Q: What surface does the antibody cover? The target is a ribonuclease P protein component from Bacillota, and the binder is an Fv, numbered sequentially along each chain.

Target: MIVKKKFRLKKDQDFKQVIAANHVQKNRIFVVYSNANEMGYPRVGISVSKKVGSAVTRNRIRRQIRMMVDQIINLEESVDLLIIVRSEYLNGDFEKNSKKLYELIDVPRRIINE

Starting binder: VH: QVQLVQSGAEVKKPGSSVKVSCKASGGSSDLGEISWVRQAPGQGLEWMGWIFDVIDVTNYAQKFQGRVIITADESSNTAYMELNSLKSEDTAVYYCAKYSYFDSRGVPGFATSIIQIWGQGTMVTVSS VL: DIVLTQTPLSLPVSLGDQASISCRSSQSLDQGGGDKYLHWYLQKPGQSPKLLIYKASNRASGVPDRFSGSGSGTDFTLKISRVEAEDLGVYFCSQRLNKASTTFGAGTKLELK

The two are predicted to dock like this:
Amino acid sequence: MIVKKKFRLKKDQDFKQVIAANHVQKNRIFVVYSNANEMGYPRVGISVSKKVGSAVTRNRIRRQIRMMVDQIINLEESVDLLIIVRSEYLNGDFEKNSKKLYELIDVPRRIINE
Amino acid sequence: QVQLVQSGAEVKKPGSSVKVSCKASGGSSDLGEISWVRQAPGQGLEWMGWIFDVIDVTNYAQKFQGRVIITADESSNTAYMELNSLKSEDTAVYYCAKYSYFDSRGVPGFATSIIQIWGQGTMVTVSS
Amino acid sequence: DIVLTQTPLSLPVSLGDQASISCRSSQSLDQGGGDKYLHWYLQKPGQSPKLLIYKASNRASGVPDRFSGSGSGTDFTLKISRVEAEDLGVYFCSQRLNKASTTFGAGTKLELK
């Protein structure tokens, strides 16, 4: 679901806008920037630290993050999310990392929709 | 504790270029967001530009647009600033500065990024 | 760009004096949630700048409680209740309302006399 093109942030243009809104949450594994949009649906961008590994490894991690987001996100929410994956990601498994991502996405989503 | 160590002082002729390096070391932190700030002798602080390499975003102060190139190499934890077409008024100490996250809204986990860690500075002298 | 105007540019003091430094912004630095995106740095002679106060009123780690910051909107103030020799140097206000840019005030030199 979330892998469809309309649900992706466009690099450069949209990334600058999301970070400029200055709504950020972080933990040891992720940094999540968020901003309201007017689309009627979420858009998600994913960046993986080069310290995590090779391009192949980073692409695999991007796919894992999209799977996590697909389990978490409400498709009716008008929110842009930029998820930055830190090197600590390698020290956890899918379930641990998914829980840590949920903690960040759920909180910004509530605050943005207020 | 994270430290920023910059390359050594340089003496340059007008019209040439300079490239200053800034290596982050200590702790386990990623390079993150880096700004370059210069200070001419006896003058104030002048922001030159900023990079957030992991998301491939840069921005430059309008005064330096077209003359400054800021890059980063996350694998070596090093940022670079290149200033081209040097003039005597470019004589200054050049600092790299790293952002840290500070609590925001009084809720743990919410953050604001603010410059906290400064390199030692690199003197660049432009003289004929 | 957002312009920051500091006054005074030079502030002669005696040790033990109270000092007050003003920073005025060309536009409001207030944001949602009550955050104020105005920060203060101290640069001692021969040293790199050091973060002193962040978000208008929060002291950075290790900063003595004789330093205090206040203000909102466009007007901000840094106060030193009792100036000590180690407080001498140049004070800069700084803003990062838009994450893509940063500006600094011209500086206020705190010096003896």
């Amino acid at each position: 679901m979330i892998v469809k093109k309309k649900f992706r942030l466009k690099k450069d243009q949209d990334f600058k806008q999301v970070i400029a809104a200055n709504h950020v949450q972080k933990n040891r594994i992720f940094v999540v920037y968020s901003n309201a949009n007017e689309m009627g649906y979420p858009r998600v961008g994913i960046s993986v630290s080069k310290k995590v590994g090779s391009a192949v490894t980073r692409n695999r991690i991007r796919r894992q993050i999209r799977m996590m987001v697909d389990q978490i996100i409400n498709l009716e929410e008008s929110v842009d999310l930029l998820i930055i994956v830190r090197s600590e990601y390698l020290n956890g498994d899918f379930e641990k990392n998914s829980k840590k991502l949920y903690e960040l996405i759920d909180v910004p989503r509530r605050i943005i929709n207020e | 504790q994270v430290q920023l160590v910059q390359s050594g002082a340089e003496v340059k002729k007008p019209g040439s270029s300079v490239k200053v390096s800034c290596k982050a070391s200590g702790g386990s932190s990623d390079l993150g967001e880096i700004s370059w700030v210069r200070q001419a002798p006896g003058q104030g602080l002048e922001w030159m530009g900023w990079i957030f390499d992991v998301i491939d975003v840069t921005n430059y102060a309008q005064k330096f647009q077209g003359r400054v190139i800021i890059t980063a190499d996350e694998s070596s934890n090093t940022a670079y600033m290149e200033l081209n077409s040097l003039k005597s008024e470019d004589t200054a100490v050049y600092y790299c500065a790293k952002y840290s996250y500070f609590d925001s809204r009084g809720v743990p986990g919410f953050a604001t990024s603010i410059i906290q860690i400064w390199g030692q500075g690199t003197m660049v002298t432009v003289s004929s | 760009d957002i312009v920051l105007t500091q006054t005074p540019l030079s502030l002669p003091v005696s040790l033990g004096d109270q000092a007050s430094i003003s920073c005025r912004s060309s536009q409001s630095l207030d944001q949602g949630g009550g955050d104020k995106y105005l920060h203060w740095y101290l640069q001692k002679p021969g040293q790199s700048p050091k973060l002193l106060i962040y978000k208008a009123s929060n002291r950075a780690s290790g900063v003595p409680d004789r330093f205090s910051g206040s203000g909102s909107g466009t007007d901000f103030t840094l106060k030193i209740s009792r100036v000590e020799a180690e407080d001498l140097g140049v004070y800069f206000c700084s803003q990062r309302l838009n994450k893509a840019s940063t500006t600094f005030g011209a500086g206020t030199k705190l010096e003896l006399k």

A: It covers a helix and neighboring strands, where the target's Phe15, Ile19, Leu82 and Ile84 form a hydrophobic patch bordered by lysines. Heavy-chain CDR-H2 sits on that patch, CDR-H3 follows the target's Val24 to Lys26, and the light chain meets target Asn22. All structures and binding changes here are computed, not observed.

Q: Is heavy-chain I55L+D56G+G109D likely to harm binding?

A: Yes, likely harmful, so the parent sequence stays. In the parent, heavy-chain Ile55 fills the hydrophobic patch, Asp56 grazes target Asp12, and Gly109 makes a backbone hydrogen bond with target Lys26. The candidate has no reliable pose, and this comparison cannot separate the mutations.

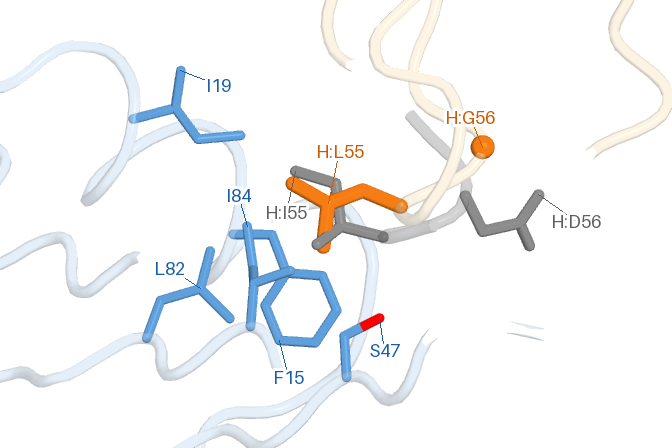
Heavy-chain I55L and D56G near target Phe15, Ile19, Leu82 and Ile84, with old side chains gray, new ones orange and target residues blue. Each close-up shows one of several predicted models, with close polar atoms joined by dashes; the description keeps to bonds found in a majority of the models.

Q: Could heavy-chain G109Y weaken the interaction?

A: Yes, it likely weakens it greatly and is dropped. The backbone pairing with target Lys26 gives way to an uncertain pose. This parent's CDR-H3 arrangement may depend on glycine's small size or flexibility.

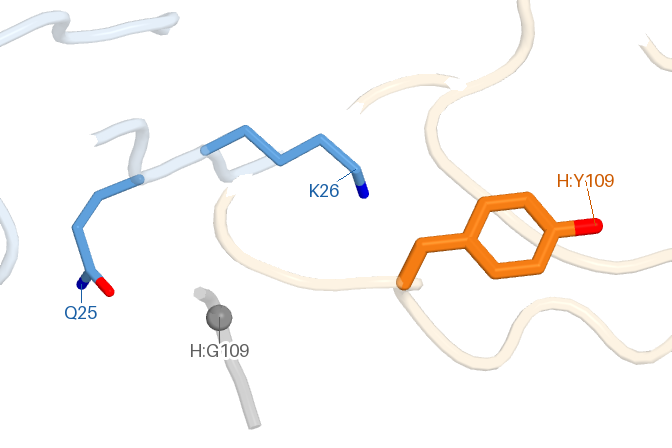
Heavy-chain G109Y, laid onto the parent's pose, beside target Gln25 and Lys26.

Q: Is binding preserved with heavy-chain G109D alone?

A: No, predicted binding is reduced, and glycine stays. Aspartate might seem a good partner for target Lys26, but no dependable pose emerges. The original bond uses the backbone, so a complementary charge need not help.

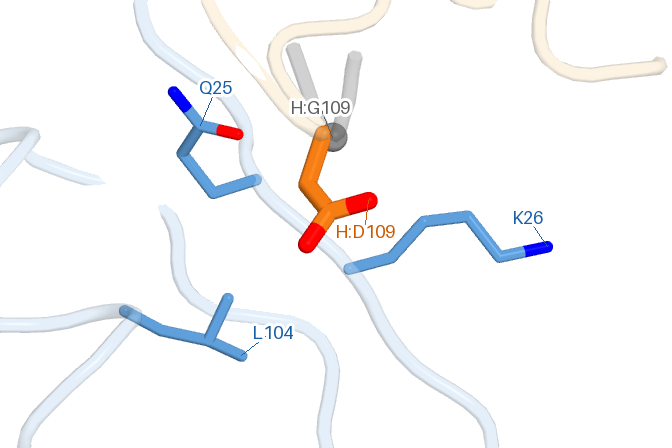
Heavy-chain G109D near target Gln25, Lys26 and Leu104.

Q: Does light-chain G33D help or hurt?

A: Neither, by prediction, so it is not kept. This CDR-L1 glycine has no stable contact, and aspartate only brushes target Asn22. Light-chain Lys99 loses its hydrogen bond to that asparagine, while heavy-chain Glu74 gains contact with target Ser49.

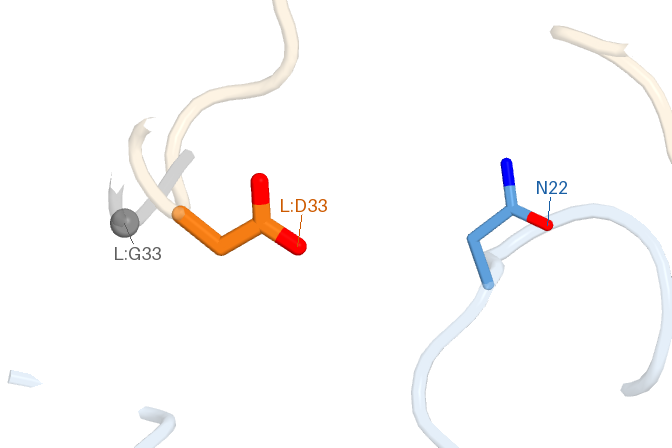
Light-chain G33D beside target Asn22.

Q: Is the heavy-chain D30S candidate a stronger or weaker binder than the parent sequence?

A: A far weaker one in the prediction, and it is discarded. Asp30 in CDR-H1 only skims the target's Ser49, Lys51, Arg86 and Ser87, yet serine leaves the pose unresolved. Negative charge probably matters beside these basic residues, even without close contact.

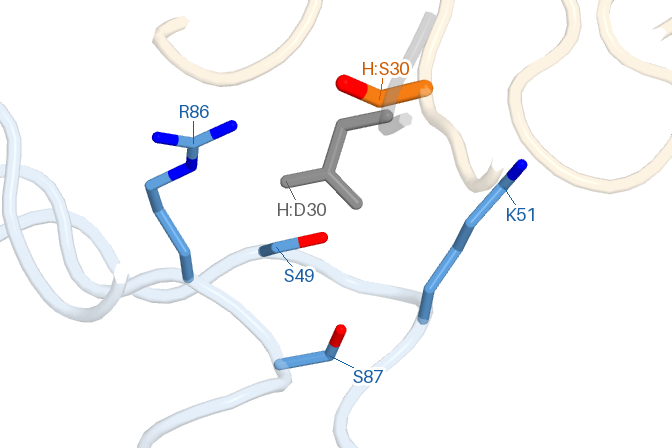
Heavy-chain D30S near target Ser49, Lys51, Arg86 and Ser87.

Q: Does heavy-chain D53N make the binder stickier?

A: No, it is predicted to be much less sticky, so aspartate stays. Asp53 lightly touches target Lys50, and with asparagine there is no trustworthy pose. The side chains are similar in size, suggesting that the charge attracts the target or supports CDR-H2's shape.

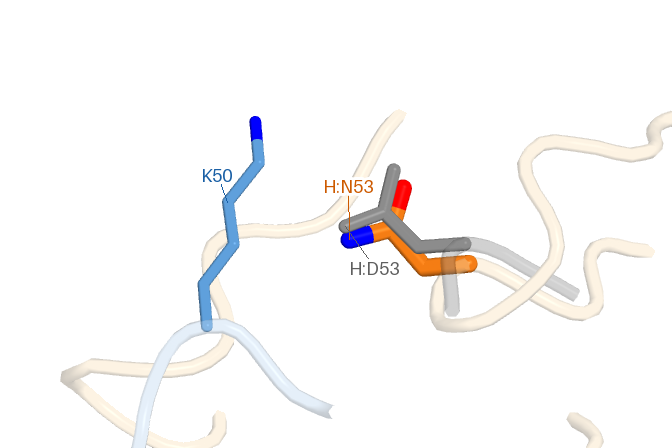
Heavy-chain D53N beside target Lys50.

Q: Is light-chain K99G likely to be harmful?

A: No, likely beneficial, and it becomes the parent sequence. This CDR-L3 lysine lies against target Ile19 and Tyr33 and hydrogen-bonds to Asn22, whereas glycine just grazes Ile19 and Ala20. Heavy-chain Phe52 now reaches target Ile19 and heavy-chain Asp30 bonds to target Ser49, although a few other contacts go. Removing a long, positive side chain may let the antibody settle better on this basic target.

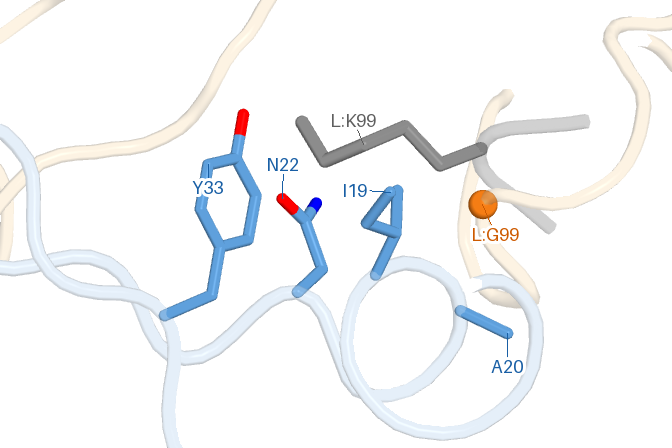
Light-chain K99G near target Ile19, Ala20, Asn22 and Tyr33.

Q: Could light-chain N98W weaken the interaction?

A: Yes, it likely does, and it is set aside. Like asparagine, tryptophan makes only glancing contact with target Ala20, so its bulk adds little. Heavy-chain Ile55 regains contact with target Ile84, and the contacts do not explain the decline.

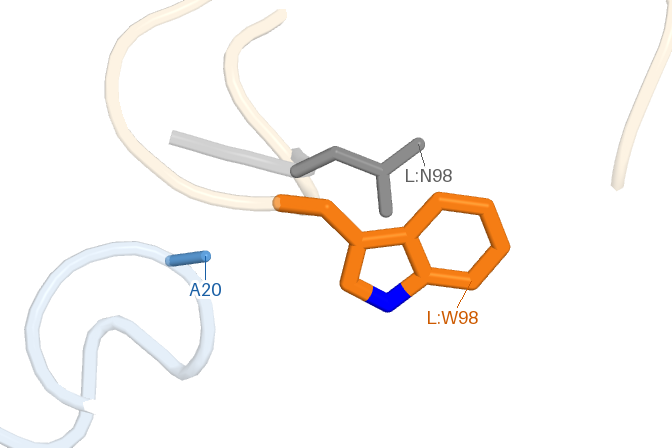
Light-chain N98W beside target Ala20.

Q: Is binding preserved with heavy-chain G109Y plus light-chain N98L+A100W?

A: No, predicted binding falls sharply, and the parent stands. Heavy-chain Gly109 pairs with target Lys26, and both light-chain positions brush target Ala20. With all three enlarged, the pose is uncertain. Crowding is plausible, but no single mutation can be blamed.

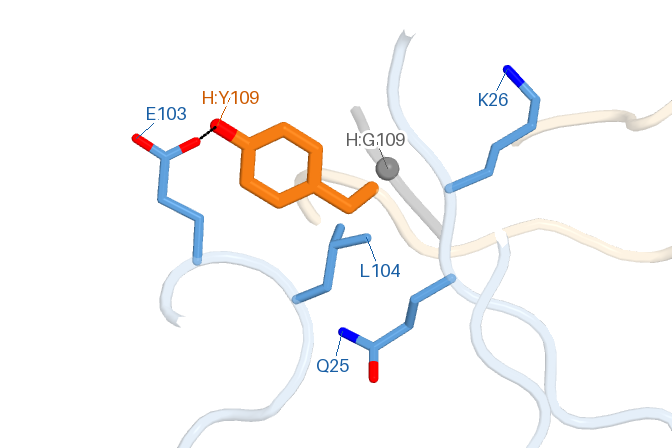
Heavy-chain G109Y near target Gln25, Lys26, Glu103 and Leu104.

Q: Does heavy-chain G109Y alone help or hurt the current parent?

A: Neither, in the prediction, and it is not adopted. The backbone bond moves from target Lys26 to Gln25, while heavy-chain Asp30 trades target Ser49 for a salt bridge with Arg86. This mutation was very costly before light-chain K99G, so its effect appears to depend on the surrounding sequence.

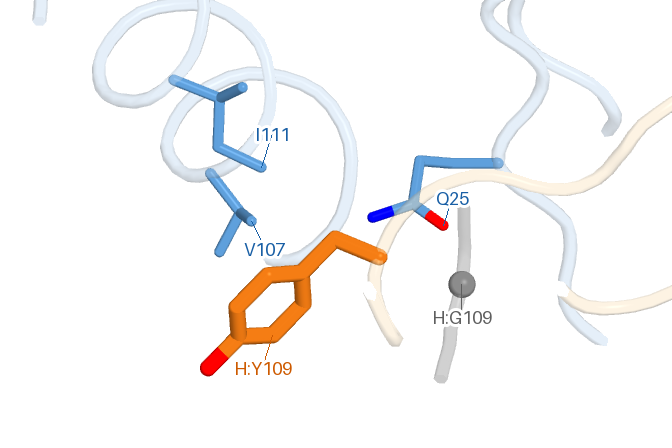
Heavy-chain G109Y, with the old binder laid onto the new pose, near target Gln25, Val107 and Ile111.

Q: Is the heavy-chain A111Y candidate a stronger or weaker binder than the parent sequence?

A: A stronger one, as modelled, and it is carried forward. Tyrosine keeps alanine's backbone bond with target Val24 and its packing against Val24 and Lys26. The ring may cover their nonpolar atoms more fully. Heavy-chain Asp30 also switches from target Ser49 to Arg86, and light-chain Tyr37 bonds to target Ala21's backbone, so the gain may be partly indirect.

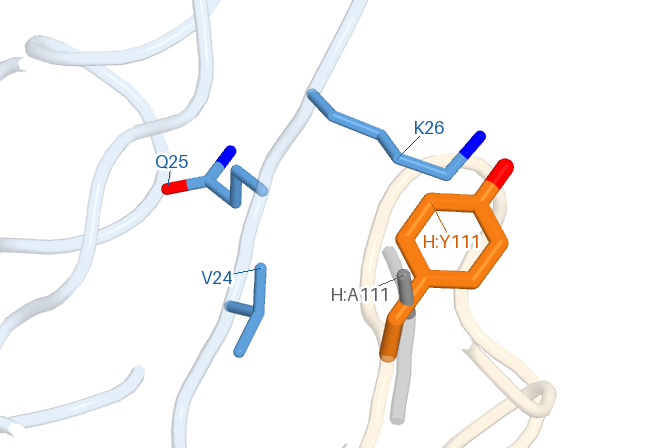
Heavy-chain A111Y beside target Val24, Gln25 and Lys26.

Q: Does light-chain Y37G make the binder stickier?

A: No, it should be about equally sticky, so tyrosine remains. Glycine gives up the bond to target Ala21 and the packing on Asn22. New interactions may compensate: heavy-chain Thr112 hydrogen-bonds to target Asn22, and heavy-chain Asp30 forms a salt bridge with target Lys51.

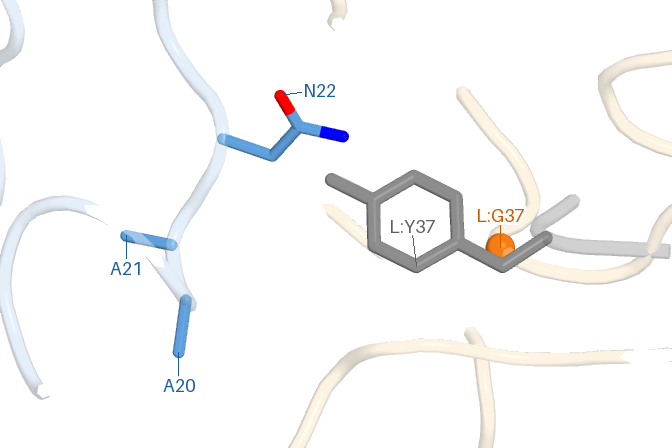
Light-chain Y37G near target Ala20, Ala21 and Asn22.

Q: Is heavy-chain F110W plus light-chain R96Q+A100M likely to be harmful?

A: No, likely beneficial, and all three join the parent sequence. Heavy-chain Phe110 rests on target Gln25, Val107 and Ile111; tryptophan spans His23, Gln25, Ser34 and Pro108. Light-chain Met100 lies against target Lys16, Ile19 and Ala20, where alanine had no lasting contact, and light-chain Gly99 gains a backbone bond with Ala20. Light-chain R96Q removes a positive charge from the rim. Broader packing and less repulsion could both contribute, but the credit cannot be divided.

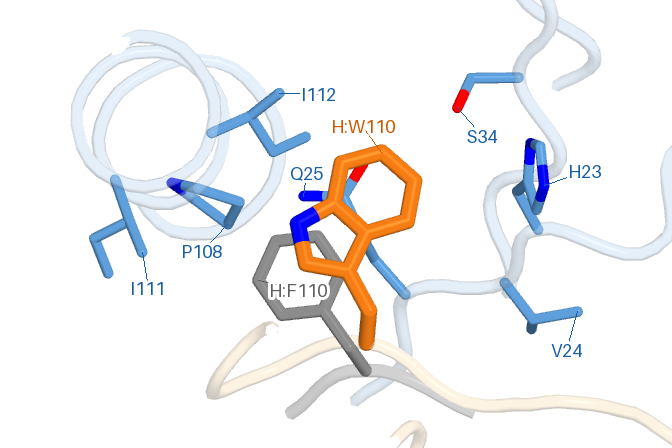
Heavy-chain F110W among target His23, Gln25, Ser34 and Pro108.

Q: Could heavy-chain D30L+L31Q plus light-chain N98T weaken the interaction?

A: Yes, it likely weakens it, and none is kept. Heavy-chain Leu30 cannot make the salt bridge to target Arg86, and Gln31 brushes target Ser49 instead of Lys51. Light-chain Thr98 retains the packing on target Ala20, but heavy-chain Val54 and Ile55 leave target Ile84. Losing the charge is a plausible cause, given D30S, though it is not isolated here.

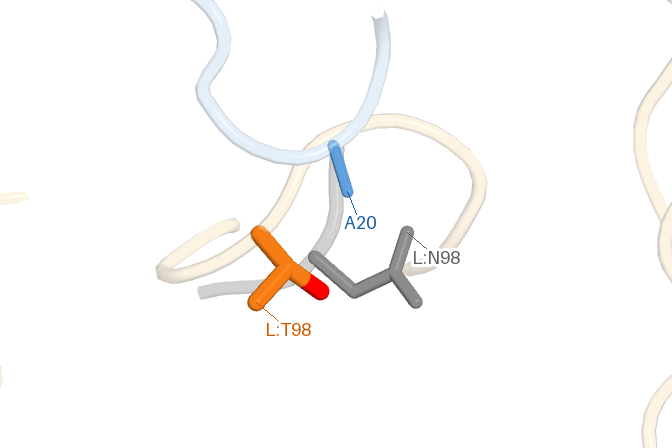
Light-chain N98T beside target Ala20.

Q: Is binding preserved with heavy-chain I55L alone?

A: Yes, it is predicted to be essentially preserved, and isoleucine stays. Leucine meets the same target residues, Phe15, Ile19, Leu82 and Ile84, suggesting that the patch accepts either branching pattern.

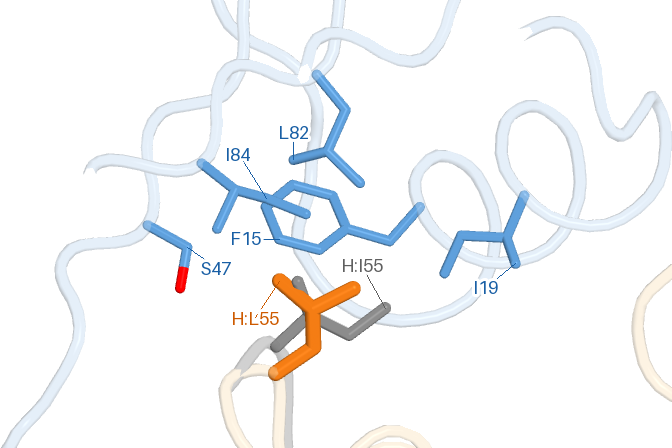
Heavy-chain I55L against target Phe15, Ile19, Leu82 and Ile84.

Q: Which design comes out best?

A: The one with heavy-chain F110W+A111Y and light-chain R96Q+K99G+A100M. It is predicted to bind far better than the start, with a confidently modelled interface.

Best design: VH: QVQLVQSGAEVKKPGSSVKVSCKASGGSSDLGEISWVRQAPGQGLEWMGWIFDVIDVTNYAQKFQGRVIITADESSNTAYMELNSLKSEDTAVYYCAKYSYFDSRGVPGWYTSIIQIWGQGTMVTVSS VL: DIVLTQTPLSLPVSLGDQASISCRSSQSLDQGGGDKYLHWYLQKPGQSPKLLIYKASNRASGVPDRFSGSGSGTDFTLKISRVEAEDLGVYFCSQQLNGMSTTFGAGTKLELK

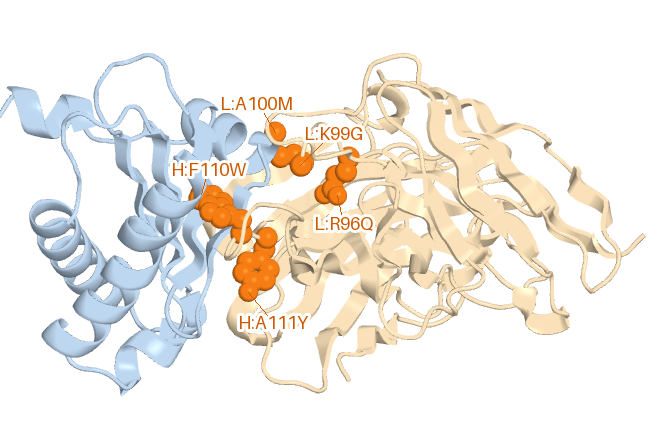
The whole final complex, with the target pale blue, the binder pale orange and side chains differing from the start as orange spheres.

Q: What does this target want from a binder?

A: The predictions favor a hydrophobic center, with heavy-chain Trp50, Phe52, Val54 and either isoleucine or leucine at 55 covering the patch around target Ile19 and Ile84. They favor acids facing the basic rim: heavy-chain Asp30 by target Arg86, and heavy-chain Asp53, which starts near target Lys50.

Along target His23 to Lys26, they favor backbone pairing and aromatic side chains, with tyrosine at heavy-chain 111. Against the target's helix, they favor glycine at light-chain 99. Heavy-chain Trp110 and light-chain Gln96 and Met100 are supported only as a set, while light-chain 33 and 37 seem tolerant.

The predictions argue against neutralizing heavy-chain Asp30 or Asp53, and against lysine at light-chain 99 or tryptophan at light-chain 98. Glycine remains the safest choice at heavy-chain 109, where replacements are at best neutral.